# Mutational analysis of a nanobody against a Streptomyces EVE domain-containing protein

Target, an EVE domain-containing protein from Streptomyces: MTIVQNWIYCLRPAQTLMDGELATKEWVSALSETLPDRELCLAARRYMEPGDRVWFYFATPVREIAALAEVRSAPYELPGGSGPRWKVAVALDPHATSALCDQPVPLVALANQHPQGVFRATAADLALLEAHAGLRRERAA

Starting nanobody (VHH): DVQLVESGGGLVQPGGSLRLSCAASESIAGIRVMAWYRQGPGEQRELVAVIRNNLRTVYADSVKGRFTISRDNAKNMVYLLMSNLRPEDTAVYYCNRSINAPWGQGTQVTVSS

Folding the sequences together gives this model.
Amino acid sequence: MTIVQNWIYCLRPAQTLMDGELATKEWVSALSETLPDRELCLAARRYMEPGDRVWFYFATPVREIAALAEVRSAPYELPGGSGPRWKVAVALDPHATSALCDQPVPLVALANQHPQGVFRATAADLALLEAHAGLRRERAA
Amino acid sequence: DVQLVESGGGLVQPGGSLRLSCAASESIAGIRVMAWYRQGPGEQRELVAVIRNNLRTVYADSVKGRFTISRDNAKNMVYLLMSNLRPEDTAVYYCNRSINAPWGQGTQVTVSS
Repeated sequence: MTIVQNWIYCLRPAQTLMDGELATKEWVSALSETLPDRELCLAARRYMEPGDRVWFYFATPVREIAALAEVRSAPYELPGGSGPRWKVAVALDPHATSALCDQPVPLVALANQHPQGVFRATAADLALLEAHAGLRRERAA
Repeated sequence: DVQLVESGGGLVQPGGSLRLSCAASESIAGIRVMAWYRQGPGEQRELVAVIRNNLRTVYADSVKGRFTISRDNAKNMVYLLMSNLRPEDTAVYYCNRSINAPWGQGTQVTVSS
């Protein structure tokens, strides 16, 4: 379990997260700066694992990826739920989210021009996302 | 480190108003983000309002249109003007720059009929 999956997670402006947090770029950015260790509850894909990355795509009118979170739990099902819906806890990455807010990845730069739901990033998109998020900071080349 | 002292809380009736103050021990002019948080009984601390150094503001949906955050960098003060208060606004309110900074004691707001 050393391979980190990278998920693109689409958020709409009118949406709330499973824990009631607003799904807007402005609120997610504010949370990352002010409550970076706060875990958010997302609808999950069954095979998400702790350590996976979740790249938030903010849908129309924003149309860009501007936040990053890390999965902190295995997928779980809440007691009393209405079916086999999977949820995960994630925590925003404040450094990467700040970098992405400064230099977002616009829809036109992504392979999938009609992103919906939750799907894995392509290798090409991931390289671009990591560059904008500053994820090569750990080692000098 | 910056010390923060919250004040202005109290007991009010629903529909009432309060103005919370947050006095900082050092200049806040260079601090990019200041925020108000609240914590109700048995709840996690939640973000209420954020004000940036460029004076842009962001609010929790539950307080939007009722609360106004402001900052006065010259006086090292952050304020939260709360109007049309509801029982669900009952909490200890805290001011801070980030979760990694020391918390003050907070100020209790109780909205009760």

The site comprised a helical stretch of the target from Glu26 to Thr34, the following loop from Leu35 to Arg38, and the loop residue Leu22. Residues are numbered sequentially along each chain, without an antibody scheme. All structures and outcomes reflect a computer model's assessment of the interface, and none was measured in a laboratory.

In the starting complex, binder Arg32 (CDR1) and Arg52 (CDR2) formed salt bridges with target Glu33. Binder Leu47 lay across target Trp27, Ala30, Leu31 and Thr34, with binder Val58 and Ala60 also against Trp27. Binder Tyr37 and Ile99 (CDR3) hydrogen-bonded to the backbone of target Thr34. At the edges, binder Gln44 and Arg45 bonded to target Arg38, and binder Asp61 met target Leu22. Each variant was made from, and compared with, the working design, meaning the best sequence up to that point.

(1) R32N and S98L were introduced together. Binder Arg32 had paired with target Glu33, while Ser98 in CDR3 had only grazed target Glu33 and Thr34. The variant scored far below the starting design and was dropped. No reliable binding pose emerged. A short, neutral asparagine cannot replace a salt bridge, and leucine may have crowded the helix, but the two effects could not be separated.

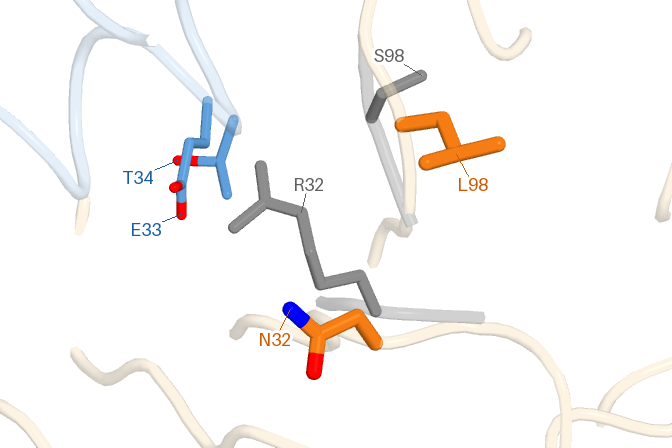
R32N and S98L are shown near target Glu33 and Thr34, with old side chains in gray, new ones in orange and target residues in blue. The close-ups each come from a single predicted structure, whose polar contacts are dashed; the description keeps to bonds found in a majority of the models.

(2) R52M and Y59H changed two CDR2 residues. Arg52 had supplied the other salt bridge to target Glu33, and Tyr59 had made marginal contact with target Leu22 and Trp27. Predicted affinity was far lower, and the starting design was retained. The complex could not be modelled with confidence. Methionine offers much of arginine's length without its charge, so the missing ion pair was a plausible cause, although His59 may have contributed.

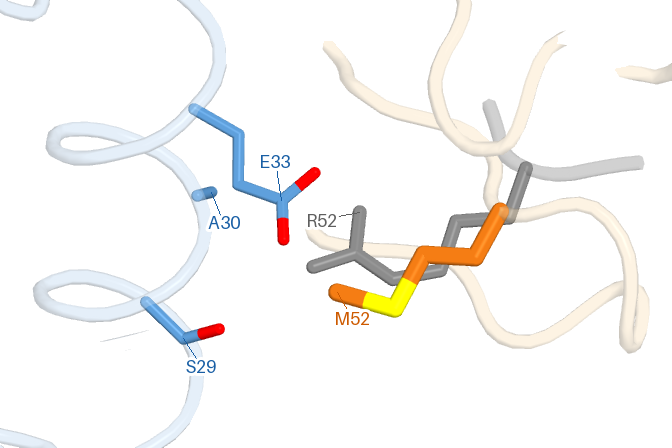
R52M is shown with target Ser29, Ala30 and Glu33.

(3) I99H placed an imidazole ring in CDR3, where Ile99 had rested on target Pro36 and shared a backbone hydrogen bond with target Thr34. This variant scored about level with the working design and was not adopted. His99 kept the bond and leaned on target Leu35 instead, while binder Gln44 lost its hydrogen bond to target Arg38. A bond between backbones requires no particular side chain, which may explain the tolerance.

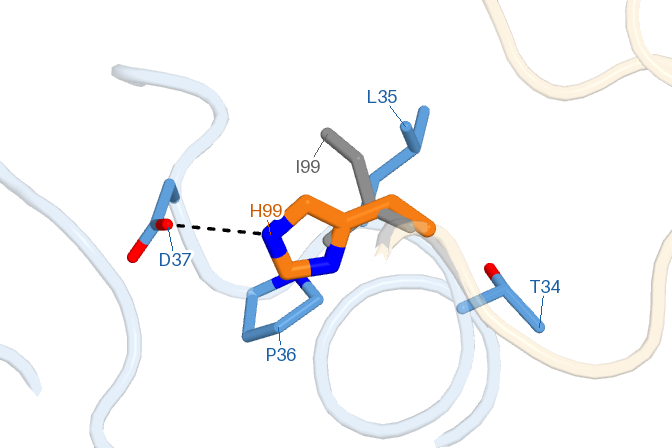
I99H is shown beside target Thr34, Leu35, Pro36 and Asp37.

(4) V33I added one carbon to a CDR1 side chain that had scarcely reached target Glu33 and Thr34. The variant scored above the starting sequence and became the working design. Ile33 now packed against both residues, although the hydrogen bond from binder Gln44 to target Arg38 was lost. Even polar residues such as glutamate and threonine present nonpolar carbon atoms, and the longer side chain probably closed a gap over them.

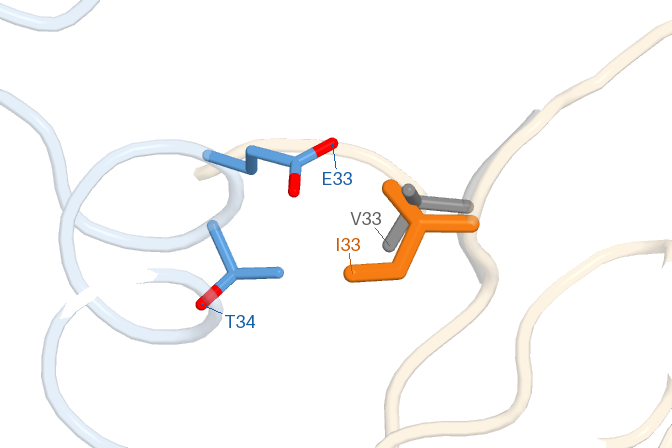
V33I is shown next to target Glu33 and Thr34.

(5) S98T and I99V enlarged one CDR3 residue and shortened its neighbour. Ser98 had brushed target Glu33, Thr34 and Pro36. In the working design, Ile99 had contacted target Leu35 and Pro36 as well as bonding to the Thr34 backbone. Predicted affinity was essentially unchanged, and neither mutation was kept. Thr98 and Val99 reproduced the earlier contacts, suggesting some latitude for small changes of size here.

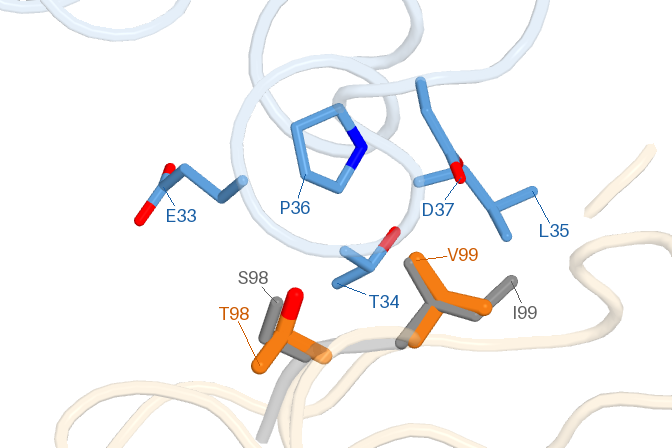
S98T and I99V are shown along the target segment from Glu33 to Asp37.

(6) Y59V removed the aromatic ring of binder Tyr59, which had been at the limit of contact with target Leu22 and Trp27. The variant scored on a par with the working design, which stayed in place. Val59 was just as peripheral, and binder Val58 lost its contact with target Glu26. The ring therefore seemed to add little to the interface.

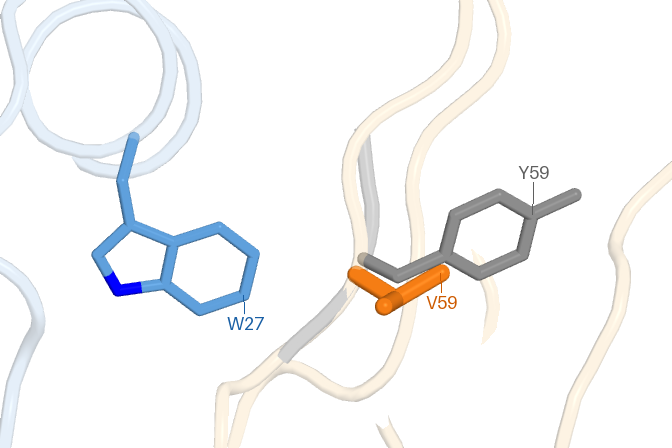
Y59V is shown with target Trp27.

(7) V58M lengthened a CDR2 side chain that had sat against target Glu26 and Trp27. Predicted affinity was lower, so Val58 remained. Met58 touched the same two residues, but binder Ile33 lost contact with target Glu33, and binder Arg52 lost a hydrogen bond it had been making to target Ser29. The larger residue may have nudged the binder out of its fit farther along the helix.

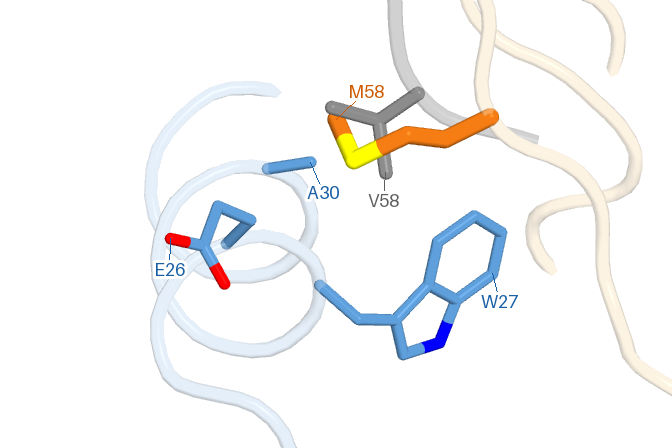
V58M is shown near target Glu26, Trp27 and Ala30.

(8) I33S put a small polar residue in place of the binder isoleucine that had covered target Glu33 and Thr34. The result scored far below the working design and was discarded. The binder could no longer be placed reliably on the target. With isoleucine ahead of valine and serine well behind, position 33 appeared to need enough nonpolar bulk to reach the helix.

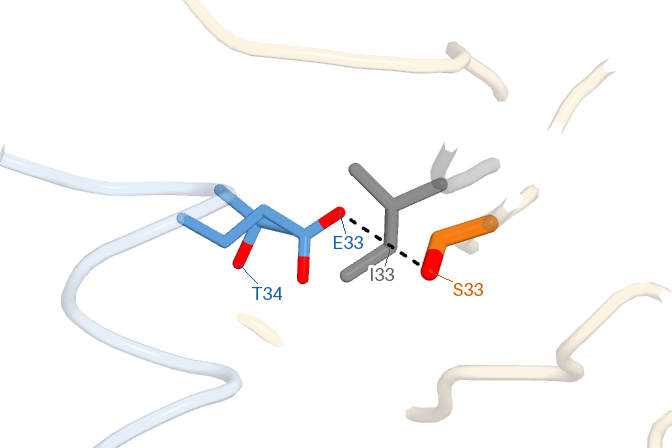
I33S is shown beside target Glu33 and Thr34.

(9) V50Q and Y59W enlarged two CDR2 residues. Val50 had rested on target Ala30, whereas Tyr59 had only skimmed target Leu22 and Trp27. Predicted affinity fell far below that of the working design, and both mutations were rejected. There was no dependable pose to inspect. A longer, polar glutamine would probably fit poorly against an alanine methyl group, though the bulky tryptophan could also have interfered.

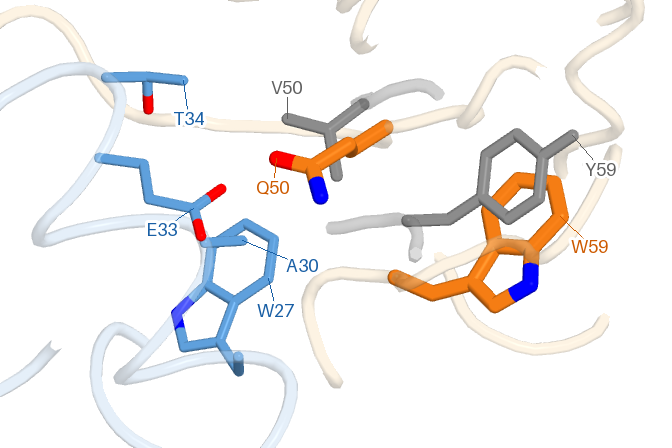
V50Q and Y59W are shown with target Trp27, Ala30, Glu33 and Thr34.

(10) R52I was combined with Y59F. Binder Arg52 had engaged target Ser29 through a hydrogen bond and Glu33 through a salt bridge, while binder Tyr59 had lain at the fringe of target Leu22 and Trp27. This pair scored far below the working design and was set aside. The modelled arrangement was uncertain. Y59F removed only a hydroxyl from a position that had accepted valine, so loss of the arginine's polar contacts was the likelier explanation.

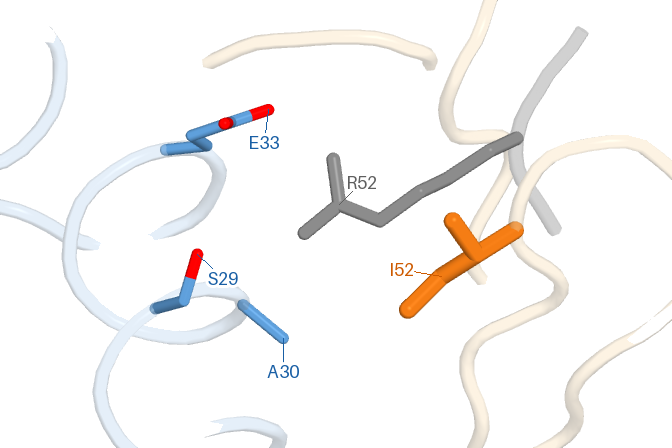
R52I is shown near target Ser29, Ala30 and Glu33.

(11) R52N, made alone, substituted a short polar amide for the binder arginine that had bridged target Ser29 and Glu33. Predicted affinity was far lower, and Arg52 was kept. No convincing complex was obtained. Here the loss could be assigned to position 52 itself. Together with the methionine and isoleucine variants, it suggested that the site called for arginine's combination of reach and positive charge.

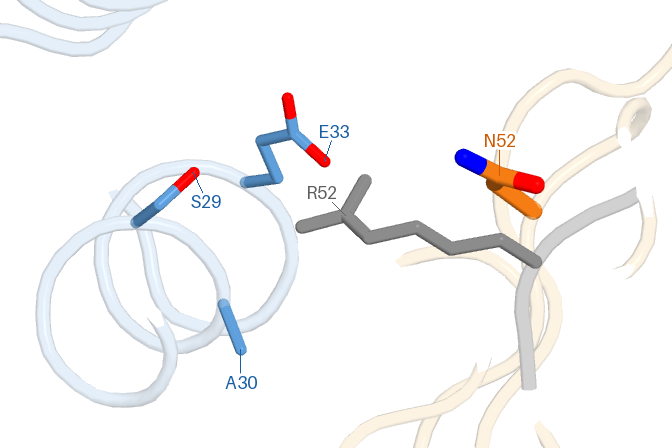
R52N is shown alongside target Ser29, Ala30 and Glu33.

(12) I33V and A35S restored the original valine in CDR1 and added a hydroxyl two residues along. Ile33 had contacted target Glu33 and Thr34, and Ala35 had abutted that same threonine. The variant scored far below the working design and was not carried forward. Its pose was too uncertain to assign contacts. It differed from the starting sequence only by A35S, and that sequence had given a defined interface, which implicated Ser35. The space against Thr34 may have been too tight or too nonpolar for a hydroxyl.

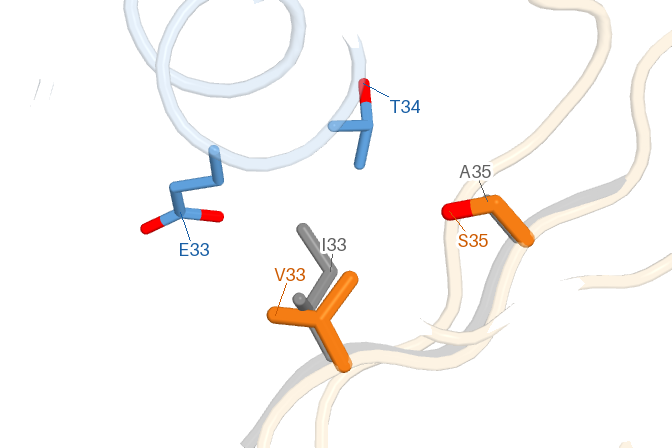
I33V and A35S are shown with target Glu33 and Thr34.

(13) R97F exchanged a charged CDR3 residue for an aromatic one. Arg97 had made only glancing contact with target Glu33 and Thr34. Predicted affinity came out lower, leaving the working design as it was. Phe97 grazed only Glu33, and binder Ile33 gained a contact with target Ala30. However, target Thr34 lost both its packing with binder Leu47 and its backbone bond with binder Ile99. Arg97 may thus have mattered indirectly, by supporting the shape of CDR3 or the seating of the binder.

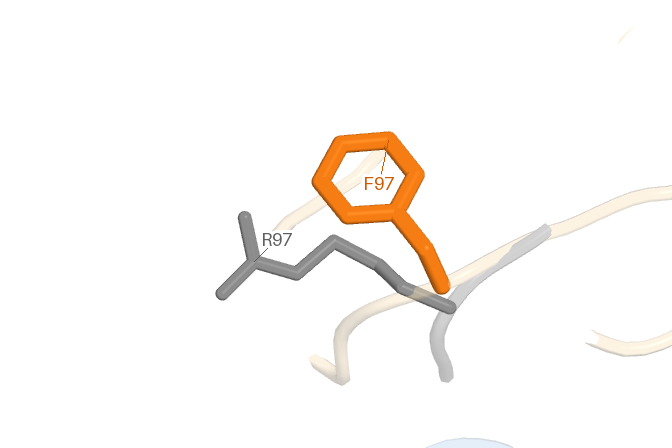
R97F is shown with the old binder superimposed on the new pose and no target residue near enough to draw.

(14) V58A and I99L altered both ends of the binding surface. Binder Val58 had touched target Glu26 and Trp27, and binder Ile99 had lain against target Leu35 and Pro36 while bonding to the Thr34 backbone. The double mutant scored above the working design and replaced it. Ala58 retained only Trp27, and Leu99 retained only Pro36, without the backbone bond. These sparser contacts did not explain the gain. A benefit from less bulk at position 58 would agree with the methionine result, but neither mutation was tested alone.

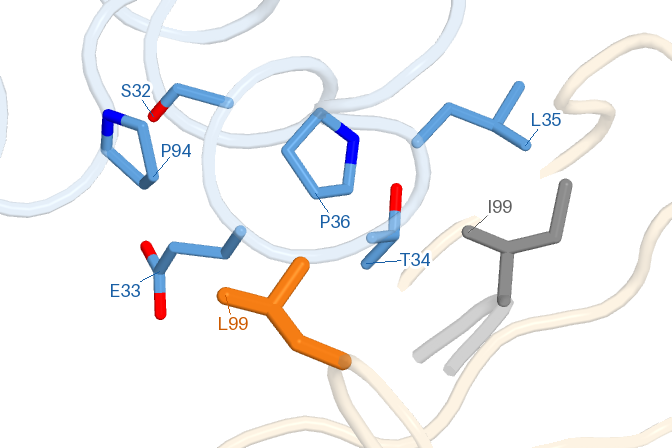
I99L is shown near target Thr34, Leu35, Pro36 and Pro94, with the old binder overlaid on the new pose.

(15) V50T and L99W introduced a hydroxyl into CDR2 and a large ring system into CDR3. Val50 had contacted target Ala30, and Leu99 target Pro36. Predicted affinity was far lower, and the pair was dropped. The prediction did not settle on a trustworthy pose. Threonine is close to valine in shape, so polarity against Ala30 may have been unfavourable, as suspected for glutamine. Both variants at position 50 also carried a new tryptophan, however, which left the cause open.

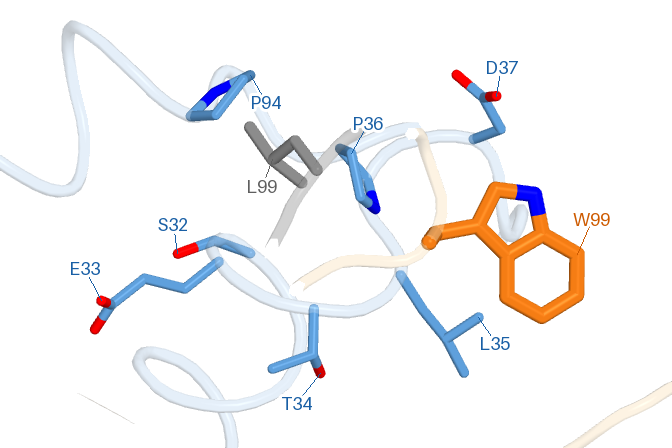
L99W is shown near target Thr34, Leu35, Pro36, Asp37 and Pro94, with the variant superimposed on the earlier design's pose.

(16) L99E placed a negative charge in CDR3, where the leucine had leaned on target Pro36. This variant scored above the working design and was adopted. Glu99 regained the backbone bond with target Thr34, lay along Leu35, Pro36 and Asp37, and hydrogen-bonded to the backbone of Asp37 and Arg38. Binder Ile33 also reached target Ala30, and target Arg38 gained packing from binder Gln44 and a hydrogen bond from the backbone of binder Arg45. A carboxylate can accept hydrogen bonds from exposed backbone amides in a loop, and this probably outweighed repulsion from the nearby target Asp37.

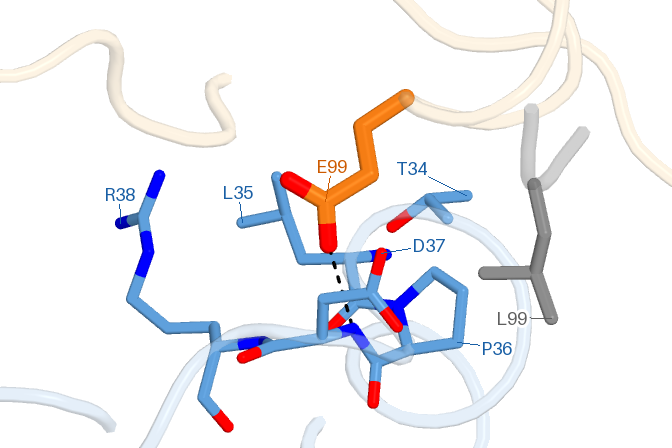
L99E is shown along target Thr34 to Arg38, with the old binder fitted onto the new pose.

(17) Y59I put a branched aliphatic residue in place of binder Tyr59, which had still made only faint contact with target Leu22 and Trp27. Predicted affinity stayed about the same, and the tyrosine was retained. Ile59 engaged those residues no more closely. As with valine, the side chain seemed too peripheral to make much difference.

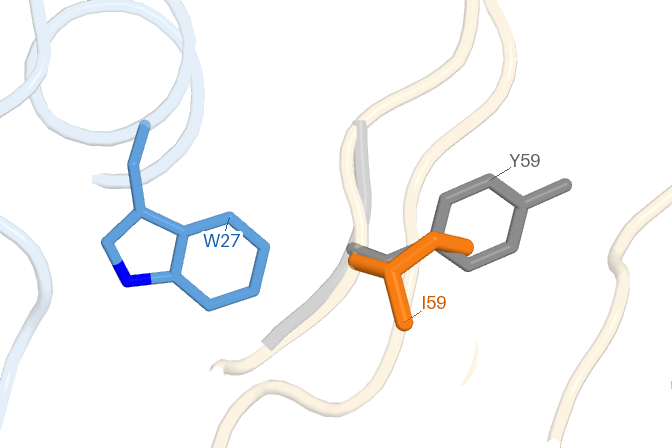
Y59I is shown near target Trp27.

(18) N100R added a positive charge to CDR3, where Asn100 had lightly brushed target Pro36 and Asp37. The variant scored about even with the working design and was not taken up. Arg100 packed against Pro36 and formed a salt bridge with Asp37, while binder Gln44 lost contact with target Arg38. An ion pair at the edge of an interface competes with water and restrains a flexible side chain, so the net gain may have been negligible.

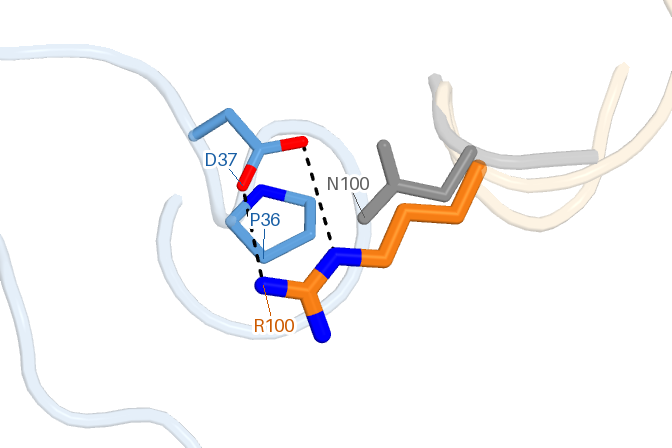
N100R is shown beside target Pro36 and Asp37.

The best design overall was variant 16, which carried V33I, V58A and I99E relative to the start. It scored far above the starting nanobody, and its interface was predicted with confidence.

Final design: DVQLVESGGGLVQPGGSLRLSCAASESIAGIRIMAWYRQGPGEQRELVAVIRNNLRTAYADSVKGRFTISRDNAKNMVYLLMSNLRPEDTAVYYCNRSENAPWGQGTQVTVSS

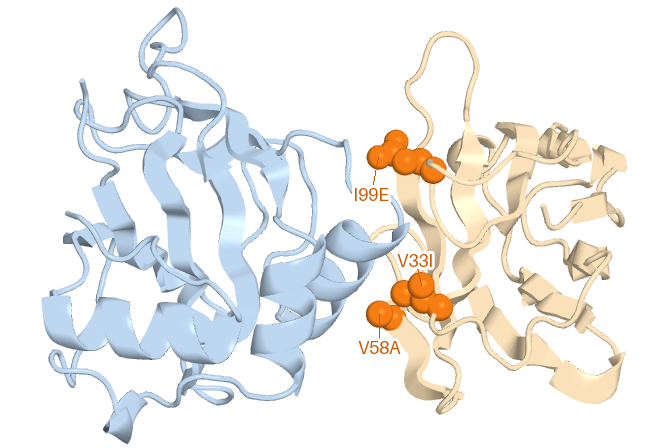
The whole final complex is shown with the target in pale blue, the binder in pale orange and the side chains changed by V33I, V58A and I99E as orange spheres.

Overall, the predictions favoured a binder that met the target helix with closely fitted nonpolar side chains. Binder Ile33 covered target Ala30, Glu33 and Thr34, supported by a small Ala35 against Thr34 and by Val50 against Ala30. Target Trp27 was met by binder Leu47 and the small residues Ala58 and Ala60. The framework contacts, including those of Tyr37 and Leu47, were never tested by mutation.

Among polar contacts, the predictions favoured arginine at binder position 52, to reach target Ser29 and Glu33, and glutamate at binder position 99, to engage the backbone of the target loop. They also supported keeping Arg97 and, less certainly, Arg32. They disfavoured neutral replacements at binder position 52, serine at 33, methionine at 58, probably serine at 35, and possibly polar residues at 50. Aliphatic substitutions at 59 and an extra salt bridge from 100 offered no predicted advantage.